Researcher: The target is the B12-binding domain of dimethylamine corrinoid protein 2 from Methanosarcina acetivorans: LGVIVNGTVEGDVHDIGKSIVSTMLQSAGFEVHDIGRDVPIKNFVEKAKEVNADMIGLSALMTTTMQGQRDVIELLKEEGMRERVKVMVGGAPATQAWADKIGADCYAENASEAVAKAKELLLGK

The starting antibody Fv, with its heavy chain (HC) and light chain (LC) each numbered sequentially, is: VH: QVQLVQSGAEVKKPGASVKVSCKAFGYTFTSYAIHWVRQAPGQGLEWVGWIAPKRGTTRYAQKFQGRVTMTRDTSISTAYMELSRLRSDDTAVYYCARQEDTARSTTFSWGQGTMVTVSS VL: DIQMTQSPSSVSASVGDRVTIACQASQYVREFVNWYQQRPGKAPQLLIYKASNLQSGVPSRFSGSGSGTDFTLTINSLQPEDFATYYCQQYNQEPFTFGGGTKLEIK

In silico complex, binder last:
């Protein structure tokens, strides 16, 4: 269905919600590269290039770590990958308004929504 | 309006090096990658590599690895490509091109080209 | 590396004709193909981006289609200024490779 890199941003050690999302995306048929938690910003982009990912999923569970979601988007632009890679953001402090502000492709409130949004962006159109 | 202005034509002998410049106007230089593409006389387009000006990150086509160096000077919004150990088959027009990369599209704006002739 | 195979390598046509140029990628490239026009002595100019989108200022007689591995550029009702060389380029992955070009000549 598509290739997704999923992780929790640098400075954030929360793992459970991100792992549930990874599991549900895998069950839906996506190739998921779960790179863990406390992931350096550059590692998201490096992994996405390595596996030719269609999407990066970015979890942040603290308002202080949400900036990592923006930083990944900016690095994608700098390296000429922004169009080729969709960006989904999630985590308790993230909102649709935050996703719009940083230029993410979508916001997912929970794992079921993450699967639906991934299908929509990568398969639907 | 975006404009890329390249340095003038160069004539070099085999074994020498050449450094081509590409000065950018009309946008924030550090926001977008600069690509280098060459075209030998009567031939097609060949991708050489790119540089991301903000951090200086580079990627080169395998064919040029070890002979090409891409740099930039952000204070004057200028990218450079240096090719060393020149041979006659490096004779080509060298283009710089800015990649405008957004969530919805990727487009390129091209410089006018720089002719590099390698001959004895 | 992804090879882009472009056909035909040249075509002779008359003003008013319809011409179709094909480009085939050696691997899946989604929709990430651009098309360029290059006149003699000039830099390439973008015609079509993301397989099918017409660049601003490009006449509507140009169109692109395709996804995956097979792409086409179509020029309807050729005009004198359309006699040039045309290139496809994939940007799905580095290196961003070009097709070998199609030279469109007046008959």
């Amino acid at each position: 269905l598509g290739v997704i890199v999923n992780g929790t941003v640098e400075g954030d050690v929360h793992d459970i919600g991100k792992s549930i999302v990874s599991t549900m995306l895998q069950s839906a048929g996506f190739e998921v590269h779960d790179i863990g938690r406390d992931v350096p910003i550059k590692n998201f982009v490096e992994k996405a290039k390595e596996v030719n990912a269609d999407m990066i999923g970015l979890s942040a569970l603290m308002t202080t770590t949400m900036q990592g979601q923006r930083d990944v988007i900016e690095l994608l632009k700098e390296e000429g990958m922004r169009e080729r890679v969709k960006v989904m953001v999630g985590g308790a402090p993230a909102t649709q308004a935050w996703a719009d502000k940083i230029g993410a492709d979508c916001y997912a409130e929970n794992a079921s929504e993450a699967v639906a949004k991934a299908k929509e962006l990568l398969l639907g159109k | 309006q975006v404009q890329l202005v390249q340095s003038g034509a160069e004539v070099k002998k085999p074994g020498a090096s050449v450094k081509v410049s590409c000065k950018a106007f009309g946008y924030t230089f550090t926001s977008y990658a600069i690509h280098w593409v060459r075209q030998a006389p009567g031939q097609g387009l060949e991708w050489v590599g790119w540089i991301a000006p903000k951090r200086g990150t580079t990627r080169y086509a395998q064919k040029f690895q070890g002979r090409v160096t891409m740099t930039r000077d952000t204070s004057i919004s200028t990218a450079y490509m240096e090719l060393s150990r020149l041979r006659s088959d490096d004779t080509a027009v060298y283009y710089c091109a800015r990649q405008e990369d957004t969530a919805r599209s990727t487009t390129f704006s091209w410089g006018q080209g720089t002719m590099v002739t390698v001959s004895s | 590396d992804i090879q882009m195979t472009q056909s035909p390598s040249s075509v002779s046509a008359s003003v008013g004709d319809r011409v179709t140029i094909a480009c085939q990628a050696s691997q899946y490239v989604r929709e990430f193909v651009n098309w360029y026009q290059q006149r003699p002595g000039k830099a390439p100019q973008l015609l079509i981006y993301k397989a099918s989108n017409l660049q601003s200022g490009v006449p509507s007689r140009f169109s692109g289609s395709g996804s995956g591995t097979d792409f086409t550029l179509t020029i309807n009702s050729l005009q004198p200024e359309d006699f040039a060389t045309y290139y496809c380029q994939q940007y799905n992955q580095e290196p961003f490779t070009f097709g070998g070009g199609t030279k469109l000549e007046i008959k």

Modeller: All the structures and binding outcomes here are computed predictions, with no affinity measurements behind them.

Researcher: What does HC A103P do in CDR-H3?

Modeller: It leaves predicted affinity about the same, so the parent sequence stays. The alanine only grazes target R82, E83, K86 and D105, while the proline rests against R82. The loop seems to accept the rigid ring, but that contact brings no clear benefit.

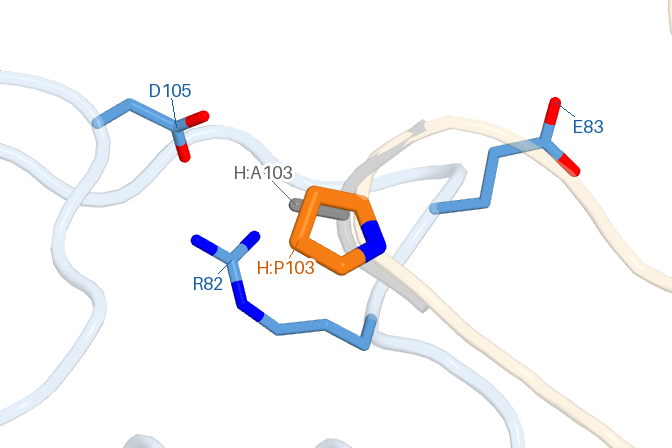
HC A103P beside target R82, E83 and D105, with the old side chain gray, the new one orange and target residues blue. In every panel, a dashed line is a polar contact in that particular model; some don't hold up in repeat predictions, and the text doesn't count them.

Researcher: And LC F32H, in CDR-L1?

Modeller: By the model, this variant is far less likely to bind, and it is dropped. The phenylalanine lies against target E83 and R84, both helical residues. With histidine, the antibody has no reliable placement, so I can only infer that a smaller, more polar ring covers those side chains poorly.

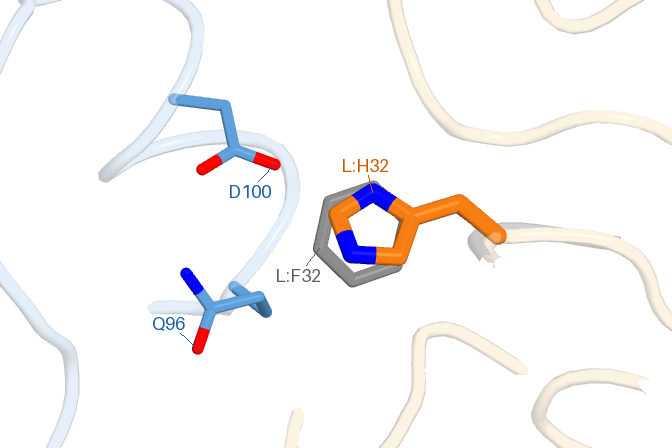
LC F32H with target Q96 and D100, the old binder laid onto the new pose.

Researcher: What about HC T102S together with HC A103P, both in CDR-H3?

Modeller: Expected affinity hardly moves, and the pair is not kept. Serine preserves threonine's backbone-to-backbone hydrogen bond with target E83, and proline again meets target R82. Elsewhere, HC Y32 gains packing and a hydrogen bond with target K77, and HC R59 settles against target K49. HC D101 loses both its hydrogen bond to the backbone of target E83 and its closeness to that residue's like charge, while LC Y91 loses its backbone hydrogen bond to target R84. These shifts may cancel out.

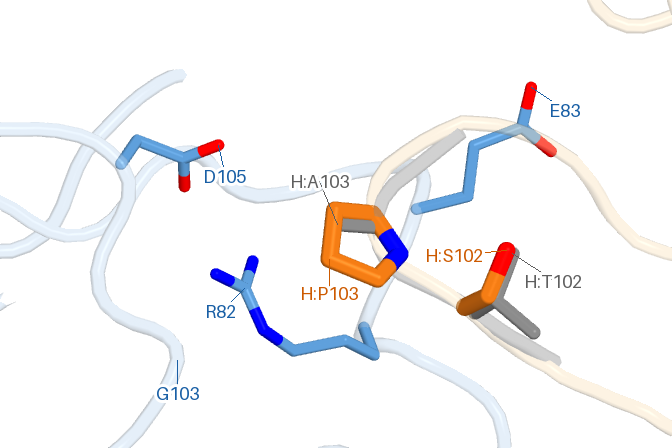
HC T102S and A103P with target R82, E83, G103 and D105.

Researcher: How does HC T102S fare alone?

Modeller: The model finds it about as likely to bind as the parent sequence, which stands. The hydrogen bond from HC D101 to the backbone of target E83 disappears, but position 102 keeps its own bond to E83. That one joins main-chain atoms, which probably explains why threonine's methyl group is dispensable.

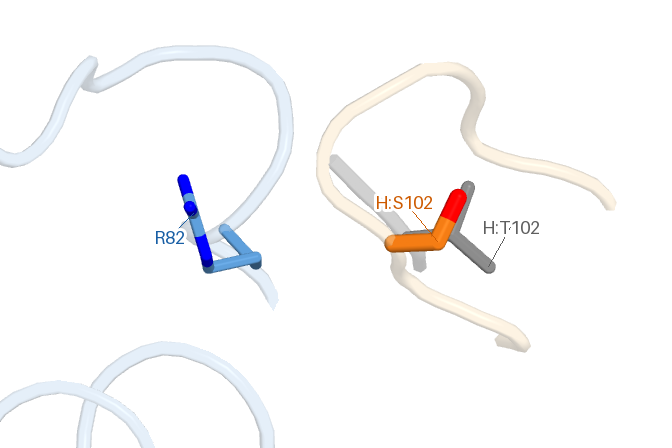
HC T102S near target R82.

Researcher: In CDR-H2, what happens with HC R55V?

Modeller: A large reduction in affinity is expected, so arginine stays. It lies along target L75 and forms a salt bridge with target E78, pairing a long hydrocarbon stem and a positive tip with a helix surface that is partly nonpolar and partly acidic. Valine has neither the reach nor the charge. That is a plausible cause, though this variant's pose is too uncertain to read contacts from.

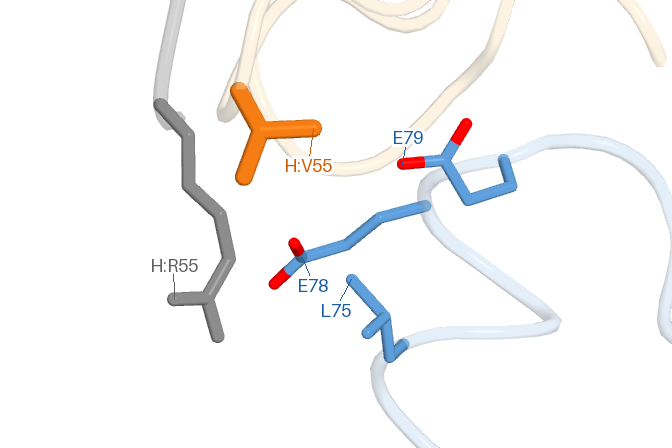
HC R55V with target L75, E78 and E79.

Researcher: What is the prediction for LC Y91A, in CDR-L3?

Modeller: Binding becomes much less likely in the model, and the mutation is discarded. The tyrosine hydrogen-bonds to target E83, presses against E83 and R84, and bonds to R84 through its own backbone. No dependable complex emerges with alanine, which presumably cannot replace the ring or its hydroxyl.

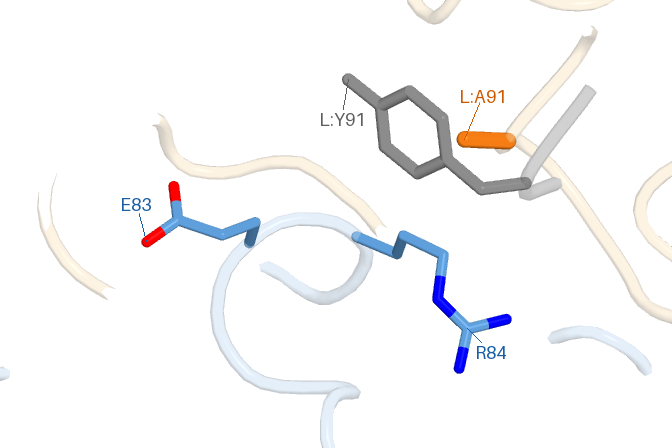
LC Y91A with target E83 and R84.

Researcher: Suppose HC A33N in CDR-H1 is combined with HC D101S in CDR-H3.

Modeller: Together they are expected to reduce affinity sharply, so the parent sequence is unchanged. HC A33 only brushes target E78. HC D101 sits against target G80 and R82 and hydrogen-bonds to the backbone of M81, R82 and E83. The variant cannot be placed with confidence. Asparagine might crowd a space suited to alanine, but this variant cannot assign the loss to either mutation.

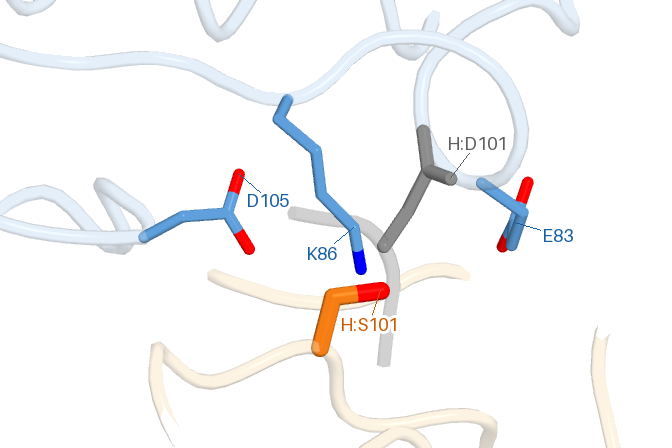
HC D101S with target E83, K86 and D105, the old binder laid onto the new pose.

Researcher: And HC D101S combined with HC A103P?

Modeller: This pair is expected to enhance affinity slightly, and the variant becomes the parent sequence. Serine stays against target G80 and R82, and its hydrogen bonds now reach the backbone of G80, R82 and E83. Proline adds its contact with target R82. The aspartate carried a negative charge close to target E83, so a neutral hydroxyl may keep the backbone recognition without the repulsion. Proline alone changes little, but serine is never tried alone, so the gain belongs to the pair.

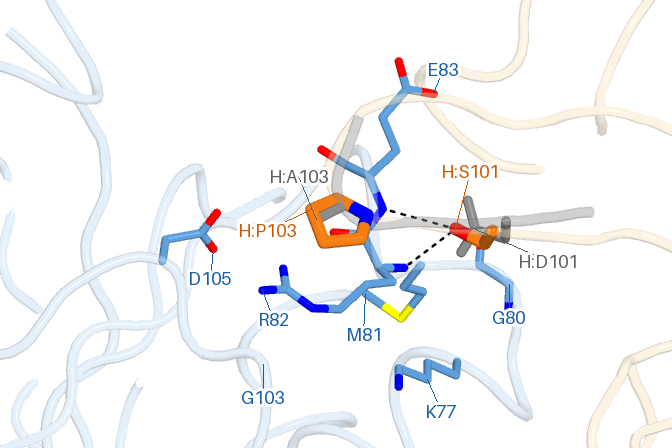
HC D101S and A103P with target K77, G80, M81, R82, E83, G103 and D105.

Researcher: On that parent sequence, what does HC T102D do?

Modeller: Predicted affinity is essentially level, and threonine stays. The main-chain bond to target E83 survives again. HC T106 trades its hydrogen bond with E83 for simple packing, while HC S101 and LC R30 lose their bonds to the backbone of target G80 and R84, respectively. Those losses carry no evident cost.

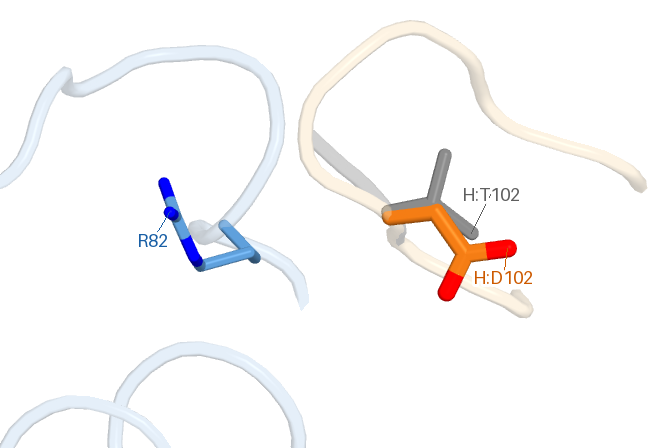
HC T102D near target R82.

Researcher: Back in CDR-L3, how about LC Y91W?

Modeller: That variant is far less likely to bind, by the model, and is set aside. Tryptophan keeps the packing against target E83 and R84 and the backbone bond to R84, but lacks tyrosine's hydrogen bond to E83. The heavy chain's contacts shift too. HC A52, K54 and R55 make new contacts with target E78, yet K54 loses its salt bridge there, and HC Q99 and S101 loosen their hold on target G80. With alanine also faring poorly, I infer that this site favors tyrosine's particular size and hydroxyl.

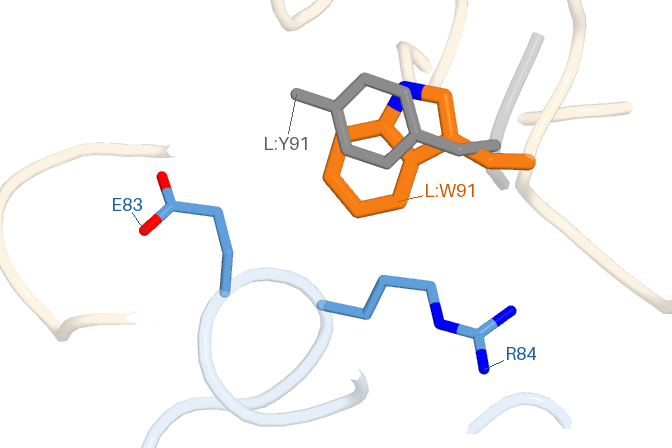
LC Y91W with target E83 and R84.

Researcher: What follows from LC R30K, in CDR-L1?

Modeller: It is expected to enhance affinity, and it joins the parent sequence. Both side chains form a salt bridge with D54 in a target loop. Arginine also bonds to the backbone of target R84, but sits near that residue's positive charge. Lysine bonds to the backbone of target N52 instead, so it probably keeps the attraction while easing a repulsion.

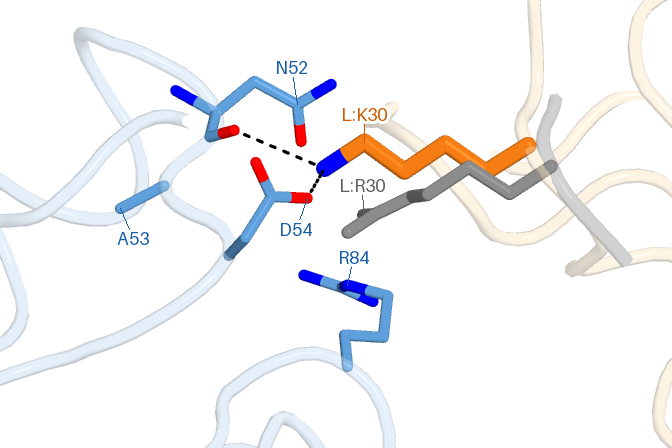
LC R30K with target N52, A53, D54 and R84.

Researcher: Take HC Y32K in CDR-H1 with HC R104N in CDR-H3.

Modeller: The modelled chance of binding is much the same, and neither is carried forward. The tyrosine only skims target E78, and lysine finds no lasting partner. Position 104 stays at the fringe of target E83 with either residue. HC K54 loses its packing with target E78, and LC Y91 with target R84, without a clear penalty.

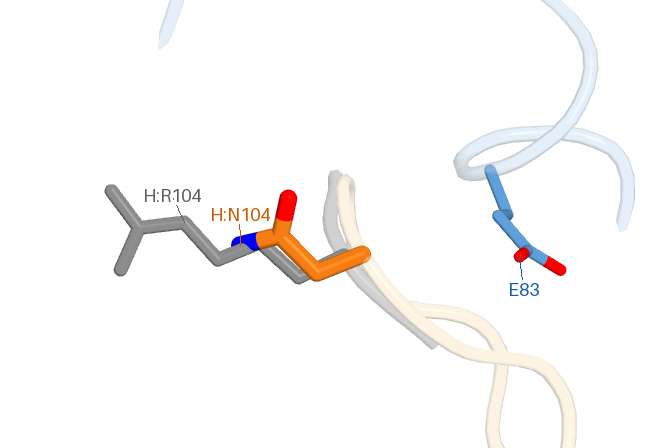
HC R104N near target E83.

Researcher: And HC A52S in CDR-H2 with HC R104D?

Modeller: A slight reduction in affinity is expected, so the parent sequence holds. Before and after, position 52 hardly reaches target E78, and position 104 hardly reaches target E83. The contacts do not explain the dip. An aspartate near E83 could be mildly repulsive, but neither mutation is isolated.

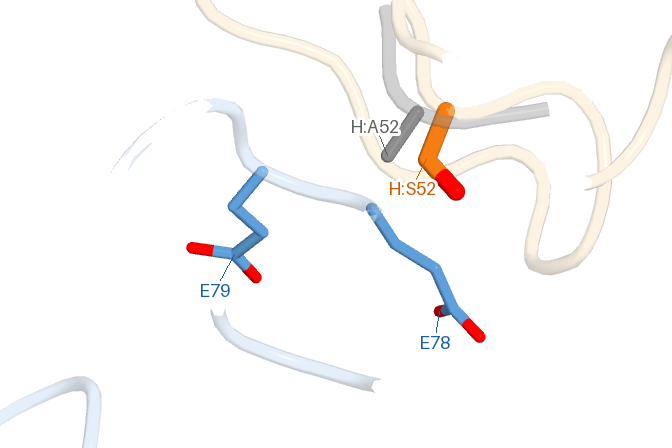
HC A52S with target E78 and E79.

Researcher: What does HC T102S do on the current parent sequence?

Modeller: Once more it makes no appreciable difference to predicted affinity, and it is left out. The backbone bond with target E83 persists. A salt bridge appears between LC E31 and target K125, a reminder that an extra modelled contact need not improve a design.

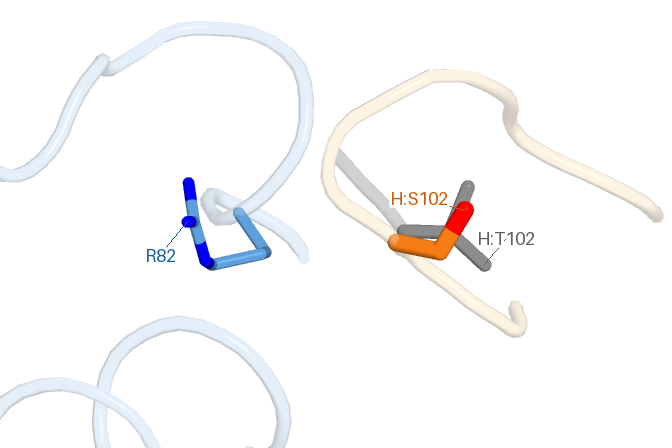
HC T102S beside target R82.

Researcher: How does LC K30N turn out, in CDR-L1?

Modeller: The model makes it much less likely to bind, so lysine remains. Asparagine holds no stable contact, giving up the salt bridge with target D54 and the bond to the backbone of target N52. Farther off, HC K54 swaps its salt bridge with target E78 for a backbone bond, and HC A52 moves against E78. HC S101 loses its bond to target G80, and LC Y91 its packing with target R84. Since arginine and lysine both reach D54, length and positive charge seem to matter here.

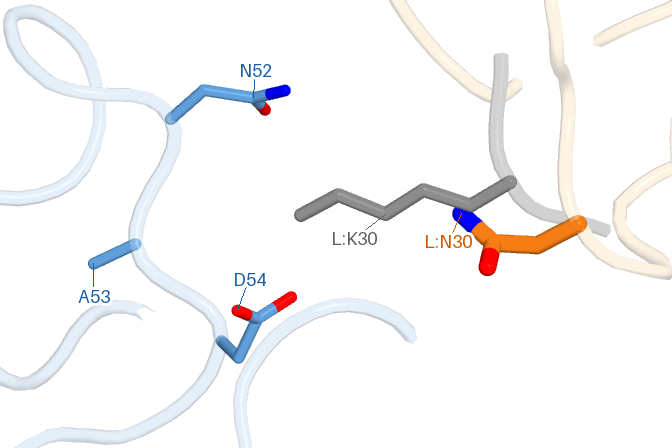
LC K30N with target N52, A53 and D54.

Researcher: What about HC Y32D, in CDR-H1?

Modeller: This variant is more likely to bind, by the model, and becomes the parent sequence. Where tyrosine merely brushes target E78, aspartate forms a salt bridge with neighboring K77 on the target helix. Charge pairing is the likely reason, and it fits with lysine at this position finding no partner.

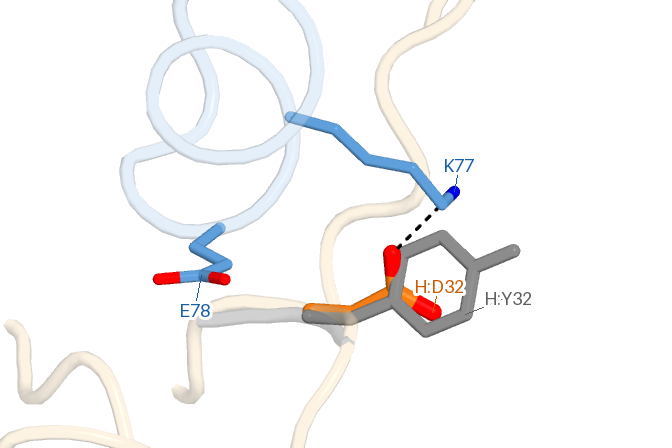
HC Y32D with target K77 and E78.

Researcher: Which design is best overall?

Modeller: The one carrying HC Y32D, HC D101S, HC A103P and LC R30K. By the model it is far more likely to bind than the starting antibody, and its interface is predicted with confidence. Its sequence is: VH: QVQLVQSGAEVKKPGASVKVSCKAFGYTFTSDAIHWVRQAPGQGLEWVGWIAPKRGTTRYAQKFQGRVTMTRDTSISTAYMELSRLRSDDTAVYYCARQESTPRSTTFSWGQGTMVTVSS VL: DIQMTQSPSSVSASVGDRVTIACQASQYVKEFVNWYQQRPGKAPQLLIYKASNLQSGVPSRFSGSGSGTDFTLTINSLQPEDFATYYCQQYNQEPFTFGGGTKLEIK

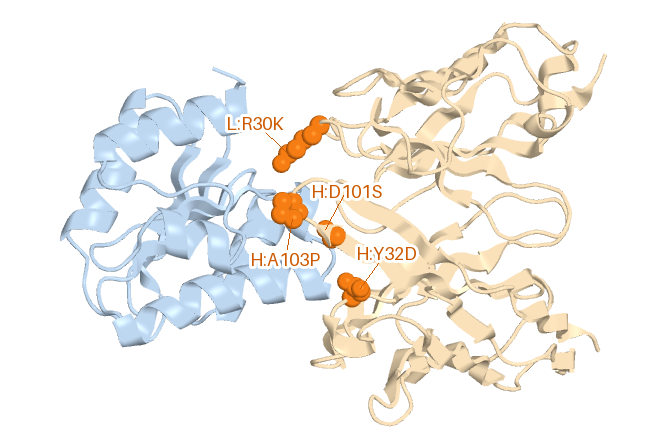
The whole final complex, with the target pale blue, the binder pale orange and the side chains that differ from the start as orange spheres.

Researcher: So what does this target want from a binder?

Modeller: The predictions favor charges matched to each patch: aspartate at HC 32 for target K77, arginine at HC 55 for target L75 and E78, and a long positive side chain at LC 30, preferably lysine, for target D54. They also favor aromatic cover around target E83 and R84, with phenylalanine at LC 32 and tyrosine at LC 91.

Along the target backbone from G80 to E83, they lean toward a small, neutral hydrogen-bonding residue at HC 101, together with proline at HC 103. HC 102 works through its main chain and tolerates threonine, serine or aspartate.

They argue against short, uncharged replacements at HC 55 or LC 30, histidine at LC 32, alanine or tryptophan at LC 91, and pairing HC A33N with D101S.